# A nanobody against an archaeal PhoU domain protein

A tryptophan sits in a short loop between helices, with an aspartate beside it and hydrophobic side chains nearby. That loop formed one edge of our site on the target, a PhoU domain-containing protein from a Thermoprotei archaeon. Every structure and binding effect described here was computed, and none was measured.

The target sequence: MELLKDIDVKSWAICFSALMKKSSELTQKLSERVENPVFKVILRVVSLEHSRIAELIKLIFEVEDVSEDAYYSSRCKKLLGEAIIDRIKQACAAAASIMASARSREDVDRLIAVLKEAHDLTKGMVLTLSKVADWPLSRLLTYVASILEQNALLVRDLLEKAFEVV

The starting nanobody: EVQLVESGGGLVQAGGSLGLSCSASGLRFYLYTLGWYRQAPGKQREFVARINFARSTTYADTVKGRFTISRDNAKNTVYLQMNSLKPEDTAVYYCSSTRNGDPEYWGQGTLVTVSS

Predicted complex (target, then binder):
């Protein structure tokens, strides 16, 4: 963890909450464009759960509403990890492209892989902070990480069966 | 309402030791950076030490190696252990808290007198 002197939890929470709010907005908008009914449900569930996580982070850290656009600021990229944020952005863009045009089991397998990467990086940001935080913050952050994990497990299960049903 | 209450001040001989405590209420203590400042007679208040949410510490050069800041989040308390005290450490010591750089809340202070 590189949070030694000038980085405080308020700044981290604003940035992470903005990340989750942006994810919620983007997944909701994408759900309106995709035709596959399983993809639609997945995107709306993810949208709802990421909005929930944004609200939990605001509550846990006593921060106010944040702009979704703060996520891309140079300050937030430095606080959350510039390489990590770029990889999440790339994985999410790849996921959106695949969902718009998926036709094969290979497309769905690629989708599972890119969503797993985005999830692992996002959960990793929460777990990294939880490891340096003291109780009760550490326990509250592990709870947030568990929500991310359960959502990811659901999404993978639904995607693995998508071509079996359709 | 946030309240910070210092205790543990008193008279001590040069070379001696003294421990200060600061009890906090009205805030979620675990989110805050806690700090100690001091003000000697006729001087401006100066930074002594701080400890953030992850227990990373920072000290003024004048106290490094002699003072130790620590925190107990279960008790909402921050401590300053002062060893090898010098007459120039005589001051009113103030507890502070912040989540964003500069102190937002202050205690009333506790007097430390180091006699030669």
């Amino acid at each position: 963890m590189e949070l030694l002197k000038d980085i405080d939890v308020k700044s981290w929470a604003i940035c992470f909450s903005a990340l989750m709010k942006k994810s919620s907005e983007l997944t909701q908008k994408l759900s309106e464009r995709v035709e596959n009914p399983v993809f639609k449900v997945i995107l709306r569930v993810v949208s709802l759960e990421h909005s929930r996580i944004a609200e939990l982070i605001k509550l846990i850290f006593e921060v106010e509403d944040v702009s979704e656009d703060a996520y891309y600021s140079s300050r937030c990229k430095k606080l959350l990890g510039e390489a990590i944020i770029d990889r999440i952005k790339q994985a999410c863009a790849a996921a959106a492209s695949i969902m718009a045009s998926a036709r094969s089991r290979e497309d769905v397998d690629r989708l599972i892989a890119v969503l797993k990467e985005a999830h692992d990086l996002t959960k990793g940001m929460v777990l990294t902070l939880s490891k340096v935080a003291d109780w009760p913050l550490s326990r509250l952050l592990t709870y947030v990480a568990s929500i991310l994990e359960q959502n990811a497990l659901l999404v993978r299960d639904l995607l693995e069966k998508a071509f079996e049903v359709v | 309402e946030v309240q910070l209450v210092e205790s543990g001040g008193g008279l001590v001989q040069a070379g001696g030791s003294l421990g200060l405590s600061c009890s906090a209420s009205g805030l979620r203590f675990y989110l805050y950076t806690l700090g100690w400042y001091r003000q000697a007679p006729g001087k401006q208040r100066e930074f002594v030490a701080r400890i953030n949410f992850a227990r990373s510490t920072t000290y003024a050069d004048t106290v490094k190696g002699r003072f130790t800041i620590s925190r107990d989040n279960a008790k909402n308390t921050v401590y300053l252990q002062m060893n090898s005290l010098k007459p120039e450490d005589t001051a009113v010591y103030y507890c502070s808290s912040t989540r964003n750089g500069d102190p937002e809340y202050w205690g009333q202070g506790t007097l430390v007198t180091v006699s030669s």

We numbered residues sequentially along each chain, without an antibody scheme. In the starting model, the binder's CDR1 lay against target residues Leu59 to Glu62, Pro136 and Leu137. CDR2 met a hydrophobic patch and Asp134, next to that tryptophan, Trp135, while CDR3 reached Lys10, Phe61 and Glu62. Each variant was made from the best design up to that point, which we call the working design.

1. We began with Thr98→Arg in the binder's CDR3, where threonine had no steady contact with the target. Following this swap, the complex was predicted to be far more stable, and we carried it forward. Arginine made no steady contact either. Elsewhere, binder Tyr30 gained a hydrogen bond to the backbone of target Ile60, Phe53 gained a backbone bond with target Asp134, and Ala54 settled against target Lys5, while Leu31 and Arg99 lost some contacts. The benefit may have been indirect, perhaps through loop positioning.

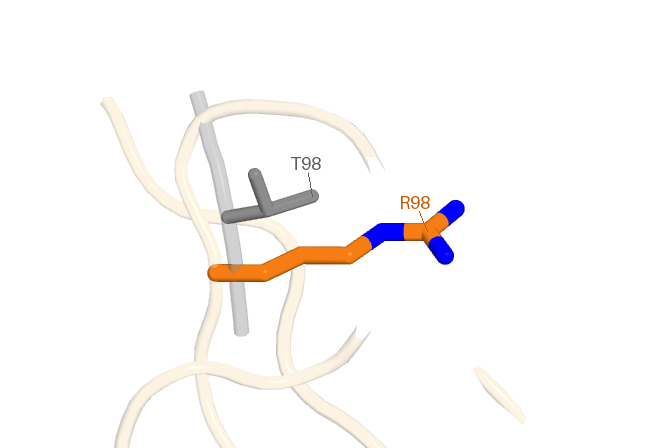
Thr98→Arg, with the old side chain gray and the new one orange; target residues, otherwise blue, are too distant to be drawn. In every panel, a dashed line is a polar contact in that particular model; only those that persist from model to model count as bonds in the text.

2. Arg55→Tyr replaced a CDR2 residue that lay against target Asp134 and formed a salt bridge with it. This mutant was expected to bind far less avidly than the working design. No reliable bound arrangement emerged, so there were no new contacts to inspect. A neutral ring cannot supply a salt bridge, which probably mattered here.

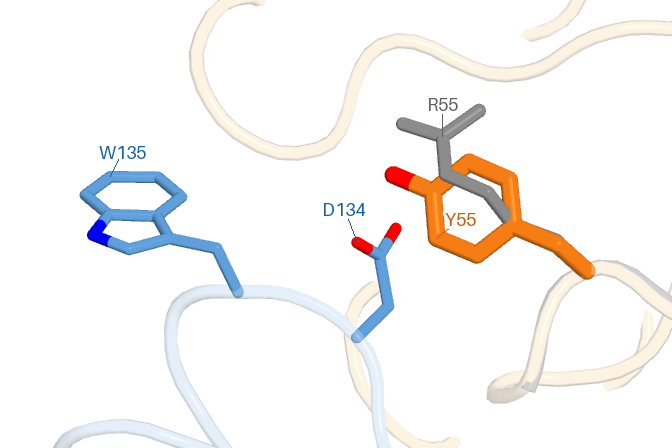
Arg55→Tyr, laid onto the earlier pose beside target Asp134 and Trp135.

3. Asn100→Ser and Glu104→Arg came together in CDR3. The asparagine only grazed target Asp8 and Lys10, and the glutamate had no lasting contact. With both in place, predicted binding was much worse, and the binder could not be placed with confidence. The old contacts did not explain this, and neither swap could be blamed separately.

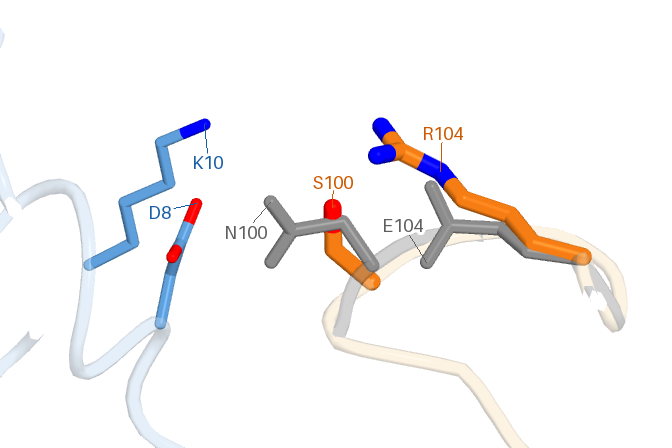
Asn100→Ser and Glu104→Arg, laid onto the earlier pose near target Asp8 and Lys10.

4. We paired Tyr30→Arg with Asn100→His. Binder Tyr30 bonded to the backbone of target Ile60 and rested on Pro136 and Leu137, while Asn100 brushed Asp8 and Lys10. Relative to the working design, the pair was predicted to bind far worse, with no dependable placement. A flexible, charged arginine may have suited that hydrophobic surface poorly, though histidine could also have contributed.

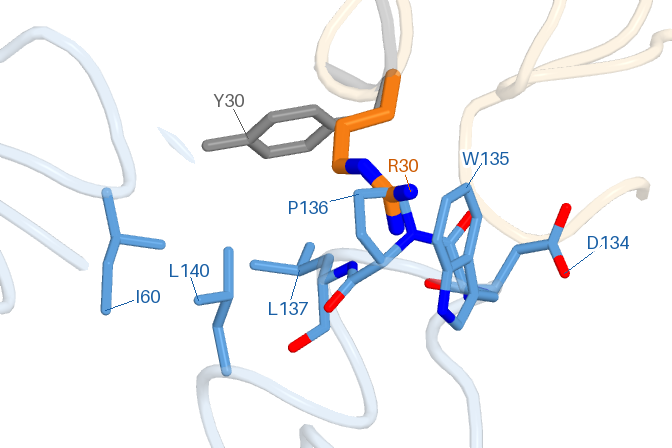
Tyr30→Arg, laid onto the earlier pose near target Ile60, Pro136 and Leu137.

5. Phe53→Tyr and Arg55→Gln both altered CDR2. The phenylalanine nestled among target Ile7, Val9, Leu129, Val132, Ala133 and Leu137, with its backbone bonded to Asp134, the arginine's salt-bridge partner. If these swaps were made, the model suggested, binding would be severely compromised. The bound arrangement was uncertain. A hydroxyl in a hydrophobic pocket and the missing positive charge were both plausible costs.

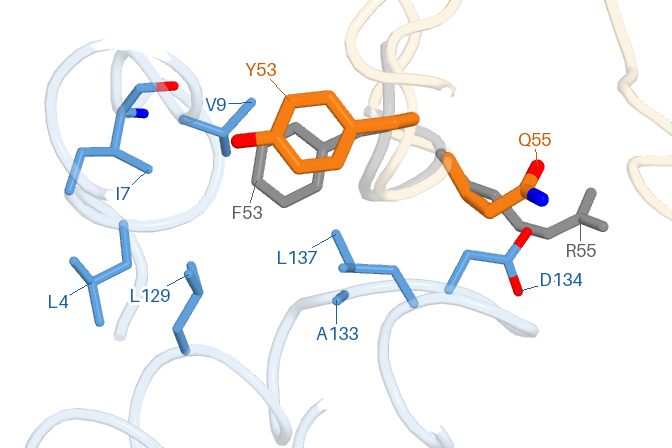
Phe53→Tyr and Arg55→Gln, laid onto the earlier pose near target Val9, Leu129 and Asp134.

6. Tyr30→Trp and Phe53→Pro changed the binder's ring on target Pro136 and Leu137 and its ring in the Val9 pocket. Following these swaps, the computed complex was far less stable and lacked a trustworthy geometry. Proline has neither phenylalanine's reach nor a backbone NH, and tryptophan may have been too bulky, but their effects could not be separated.

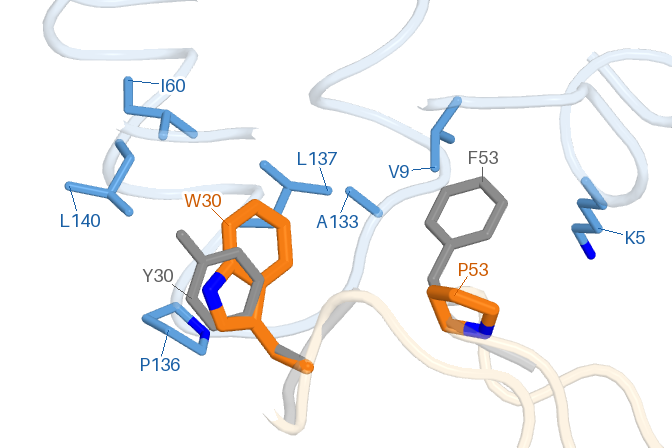
Tyr30→Trp and Phe53→Pro, laid onto the earlier pose near target Val9, Ile60 and Leu137.

7. Tyr30→Phe, combined with Asn100→Ser, kept the ring that lay on target Pro136 and Leu137 but removed its hydroxyl. Asn100 had only a glancing contact with Asp8 and Lys10. The mutant was predicted to bind far less avidly, and its position was unresolved. Losing tyrosine's bond to the Ile60 backbone was a likely reason, although the second swap left that unproven.

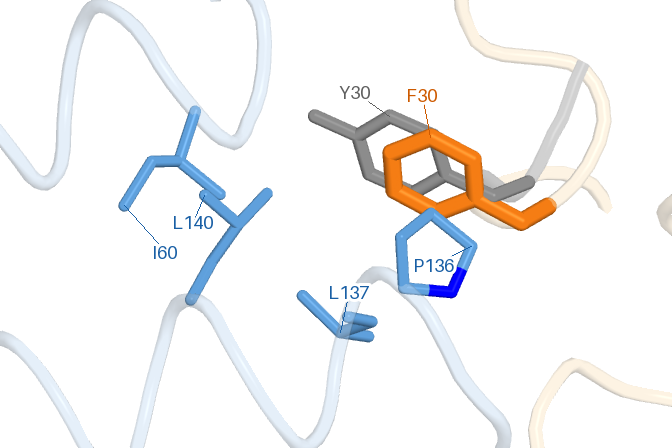
Tyr30→Phe with target Ile60, Pro136, Leu137 and Leu140.

8. Tyr30→Ser, on its own, put a small polar residue where tyrosine had linked target Ile60 with Pro136 and Leu137. With serine in place, modelled binding was much worse, and no convincing complex formed. Serine offered a hydroxyl, but was presumably too short to span those surfaces.

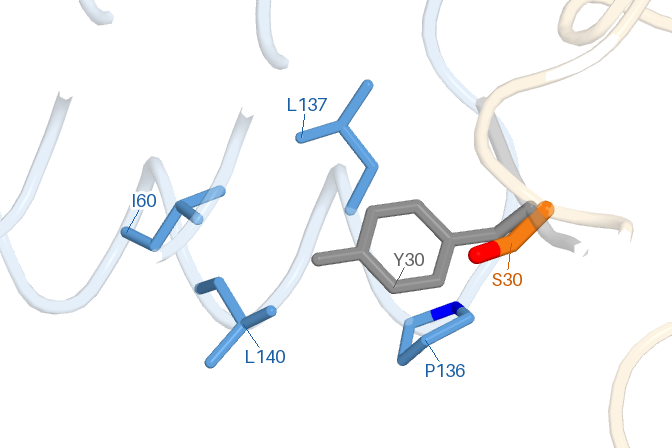
Tyr30→Ser, laid onto the earlier pose near target Ile60, Pro136 and Leu137.

9. Tyr30→Ile offered a branched hydrocarbon in place of the same hydrogen-bonding, closely packed ring. Relative to the working design, it was expected to bind far worse, again without a reliable placement. Hydrophobicity alone was apparently insufficient. Tyrosine seemed to fit by combining a flat ring with a polar tip.

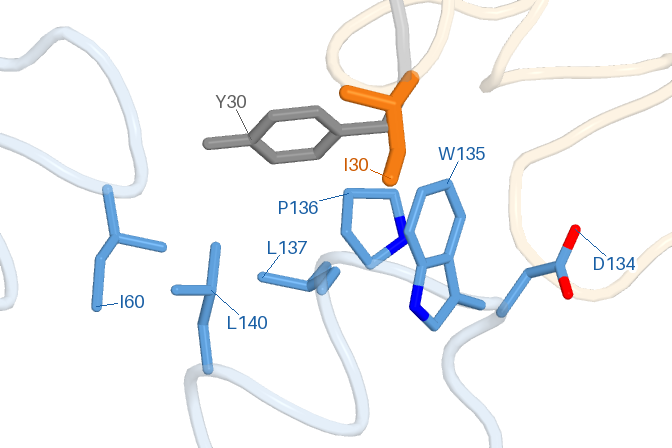
Tyr30→Ile, laid onto the earlier pose near target Ile60, Pro136 and Leu137.

10. Phe53→Met put a flexible chain in place of the binder's ring among target Ile7, Val9, Leu129, Val132, Ala133 and Leu137. If this swap were made, binding would probably be compromised, according to the prediction. Methionine kept the backbone bond with Asp134 but packed only against Val9, and binder Asn52 and Ala54 lost their hold on target Lys5. The broad ring had probably filled the pocket and steadied its neighbours.

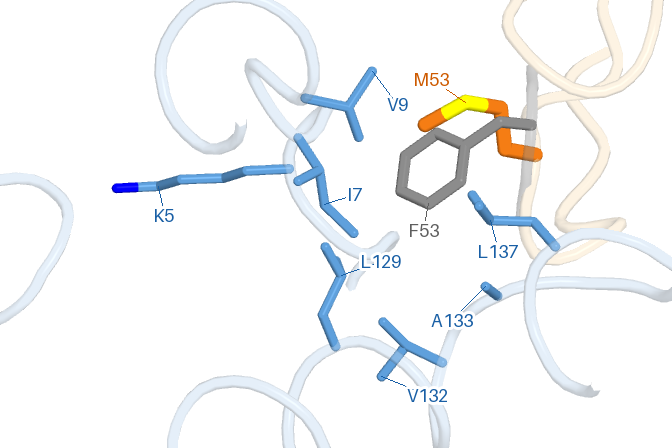
Phe53→Met with target Val9, Leu129, Val132, Ala133 and Leu137.

11. Arg28→Tyr changed a CDR1 residue that bonded to the backbone of target Leu59, lay against Glu62 and formed a salt bridge with it. Following the swap, the modelled complex was about equally stable, so we retained arginine. Tyrosine preserved the hydrogen bond and the packing, suggesting that this particular salt bridge was dispensable.

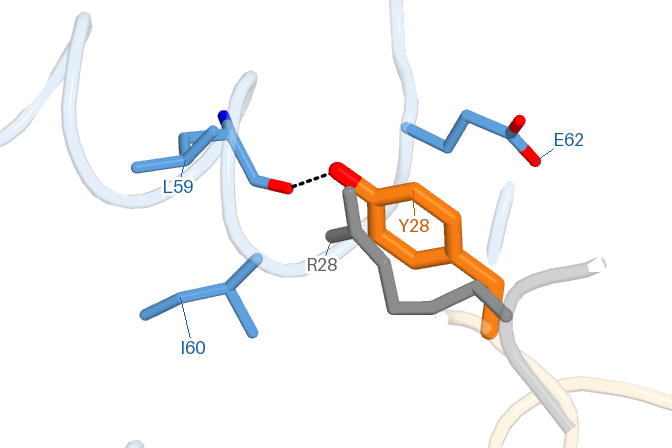
Arg28→Tyr with target Leu59, Ile60 and Glu62.

12. Tyr30→Val came with Ser56→Lys, replacing the binder's link to target Ile60, Pro136 and Leu137 and a serine that just skimmed Asp6. This mutant was expected to bind far less avidly, and the model could not settle its position. Valine lacked both ring and hydroxyl, which fitted the earlier results, while lysine's effect remained unknown.

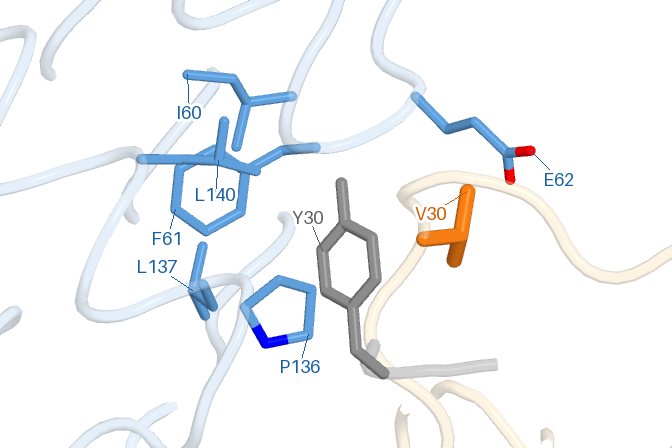
Tyr30→Val, laid onto the earlier pose near target Ile60, Pro136 and Leu137.

13. Asn52→His altered a CDR2 residue that hydrogen-bonded to the backbone of target Lys5. With histidine in place, predicted binding was much worse, with no credible arrangement. Histidine can form hydrogen bonds too, but its larger ring may not have fitted where the compact amide did.

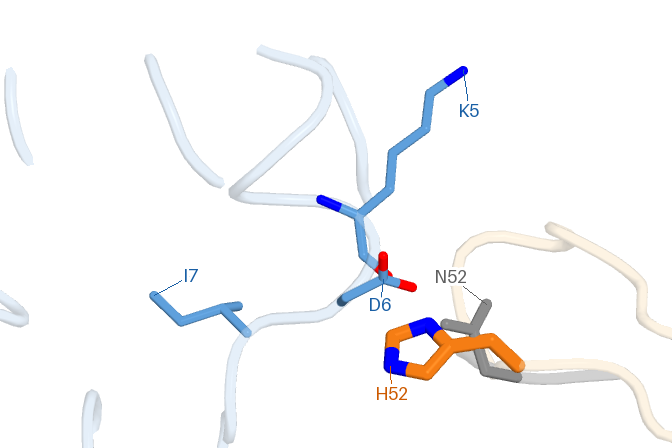
Asn52→His, laid onto the earlier pose near target Lys5, Asp6 and Ile7.

14. Tyr30→Glu and Ala54→Ser replaced the tyrosine on target Ile60, Pro136 and Leu137 and an alanine resting on Lys5. Relative to the working design, the pair was predicted to bind far worse and could not be reliably positioned. A carboxylate would be a poor partner for hydrophobic side chains or a backbone carbonyl, making glutamate the likelier cause.

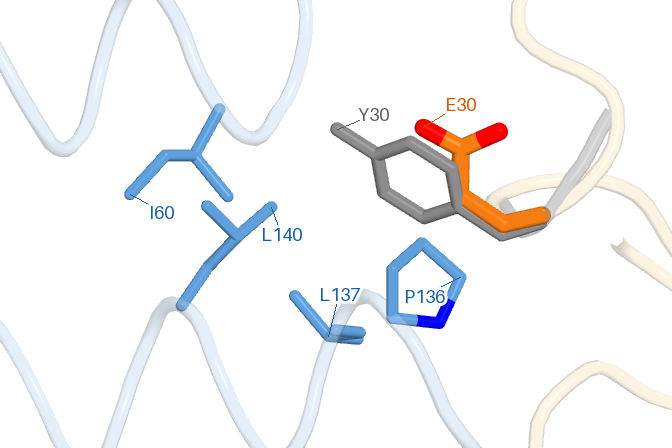
Tyr30→Glu, laid onto the earlier pose near target Ile60, Pro136 and Leu137.

15. Leu31→His changed the CDR1 residue that lay against target Phe61. If this swap were made, computed binding would be severely compromised. The bound geometry was doubtful. A polar imidazole probably matched that phenyl ring less well than leucine did.

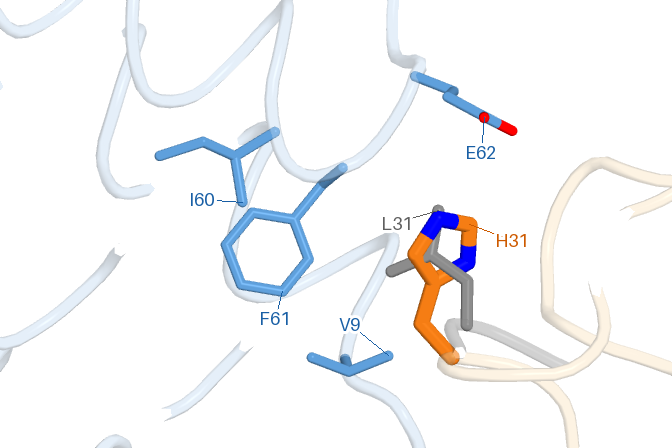
Leu31→His with target Val9, Ile60, Phe61 and Glu62.

16. Arg99→Tyr replaced a CDR3 residue that leaned on target Lys10 and bonded to the backbone of Phe61. Following this swap, the complex was predicted to be more stable, and it became the working design. Tyrosine kept both contacts and also packed against Phe61. Binder Leu31 and Tyr32 engaged target Glu62, and Asn100 moved against Asp8. The added packing, and removal of a positive charge beside Lys10, plausibly explained the gain.

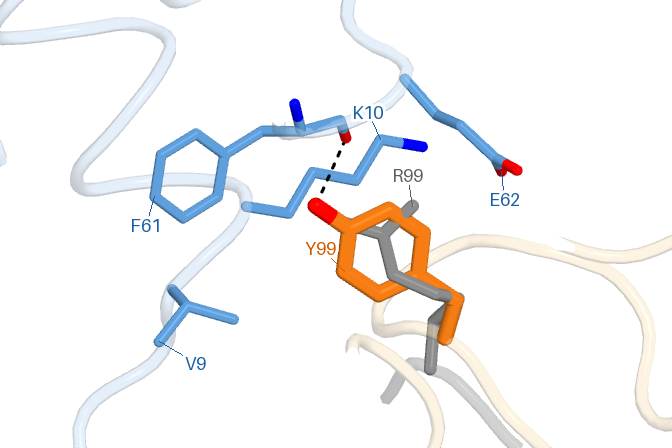
Arg99→Tyr with target Val9, Lys10, Phe61 and Glu62.

17. Ala54→Ser and Asn100→Ser were combined in that background. The alanine touched target Lys5 and Val132, and the asparagine now lay against Asp8 and hydrogen-bonded to it. This mutant was expected to bind more avidly, and we kept both swaps. Ser54 left Val132 but stayed against Lys5 and bonded to its backbone. Ser100 kept the Asp8 bond and packed on Lys10. Small hydroxyls seemed to suit these polar edges, though neither could take sole credit. Their earlier appearances in poor variants may have reflected the accompanying swaps or the different background.

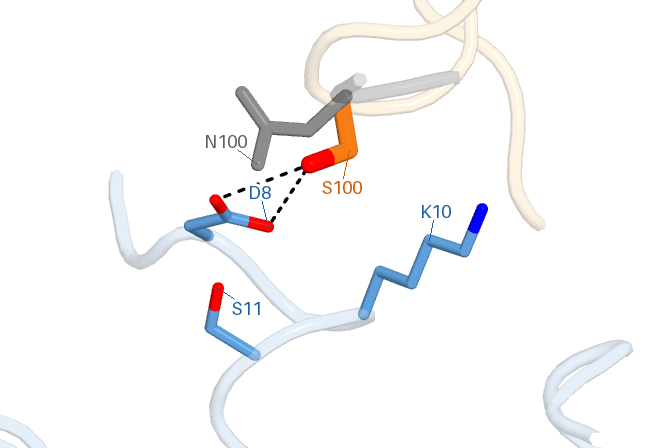
Asn100→Ser with target Asp8, Lys10 and Ser11.

The best design therefore carried Ala54→Ser, Thr98→Arg, Arg99→Tyr and Asn100→Ser. It was predicted to bind far better than the starting nanobody, with a confidently modelled interface.

Its sequence: EVQLVESGGGLVQAGGSLGLSCSASGLRFYLYTLGWYRQAPGKQREFVARINFSRSTTYADTVKGRFTISRDNAKNTVYLQMNSLKPEDTAVYYCSSRYSGDPEYWGQGTLVTVSS

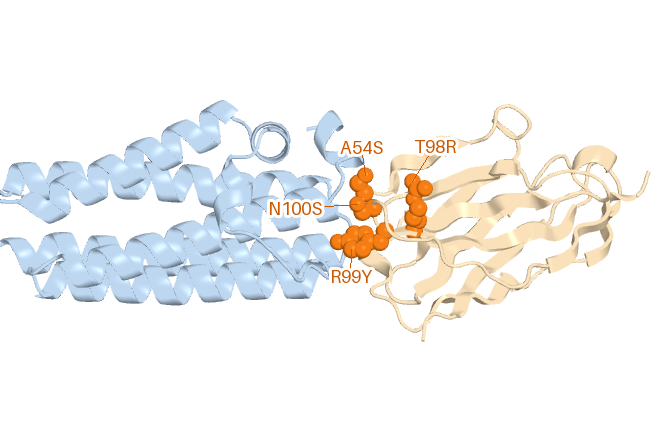
The whole final complex, with the target pale blue, the binder pale orange and the side chains that differ from the start as orange spheres.

So what did this target want from a binder? The predictions favored phenylalanine at binder position 53, filling the pocket around target Val9, Leu129 and Val132, and tyrosine at 30, linking the Ile60 backbone to Pro136 and Leu137. They favored leucine at 31 and tyrosine at 99 against target Phe61, a compact amide at 52 for the Lys5 backbone, and arginine at 55 for Asp134.

Around that core, they favored serines at binder positions 54 and 100, taken together, and arginine at 98 despite its lack of direct contact. Position 28 accepted either arginine or tyrosine. They argued against shrinking the rings at 30 and 53, putting histidine at 31 or 52, removing the charge at 55, or keeping a positive side chain at 99 beside the target's Lys10.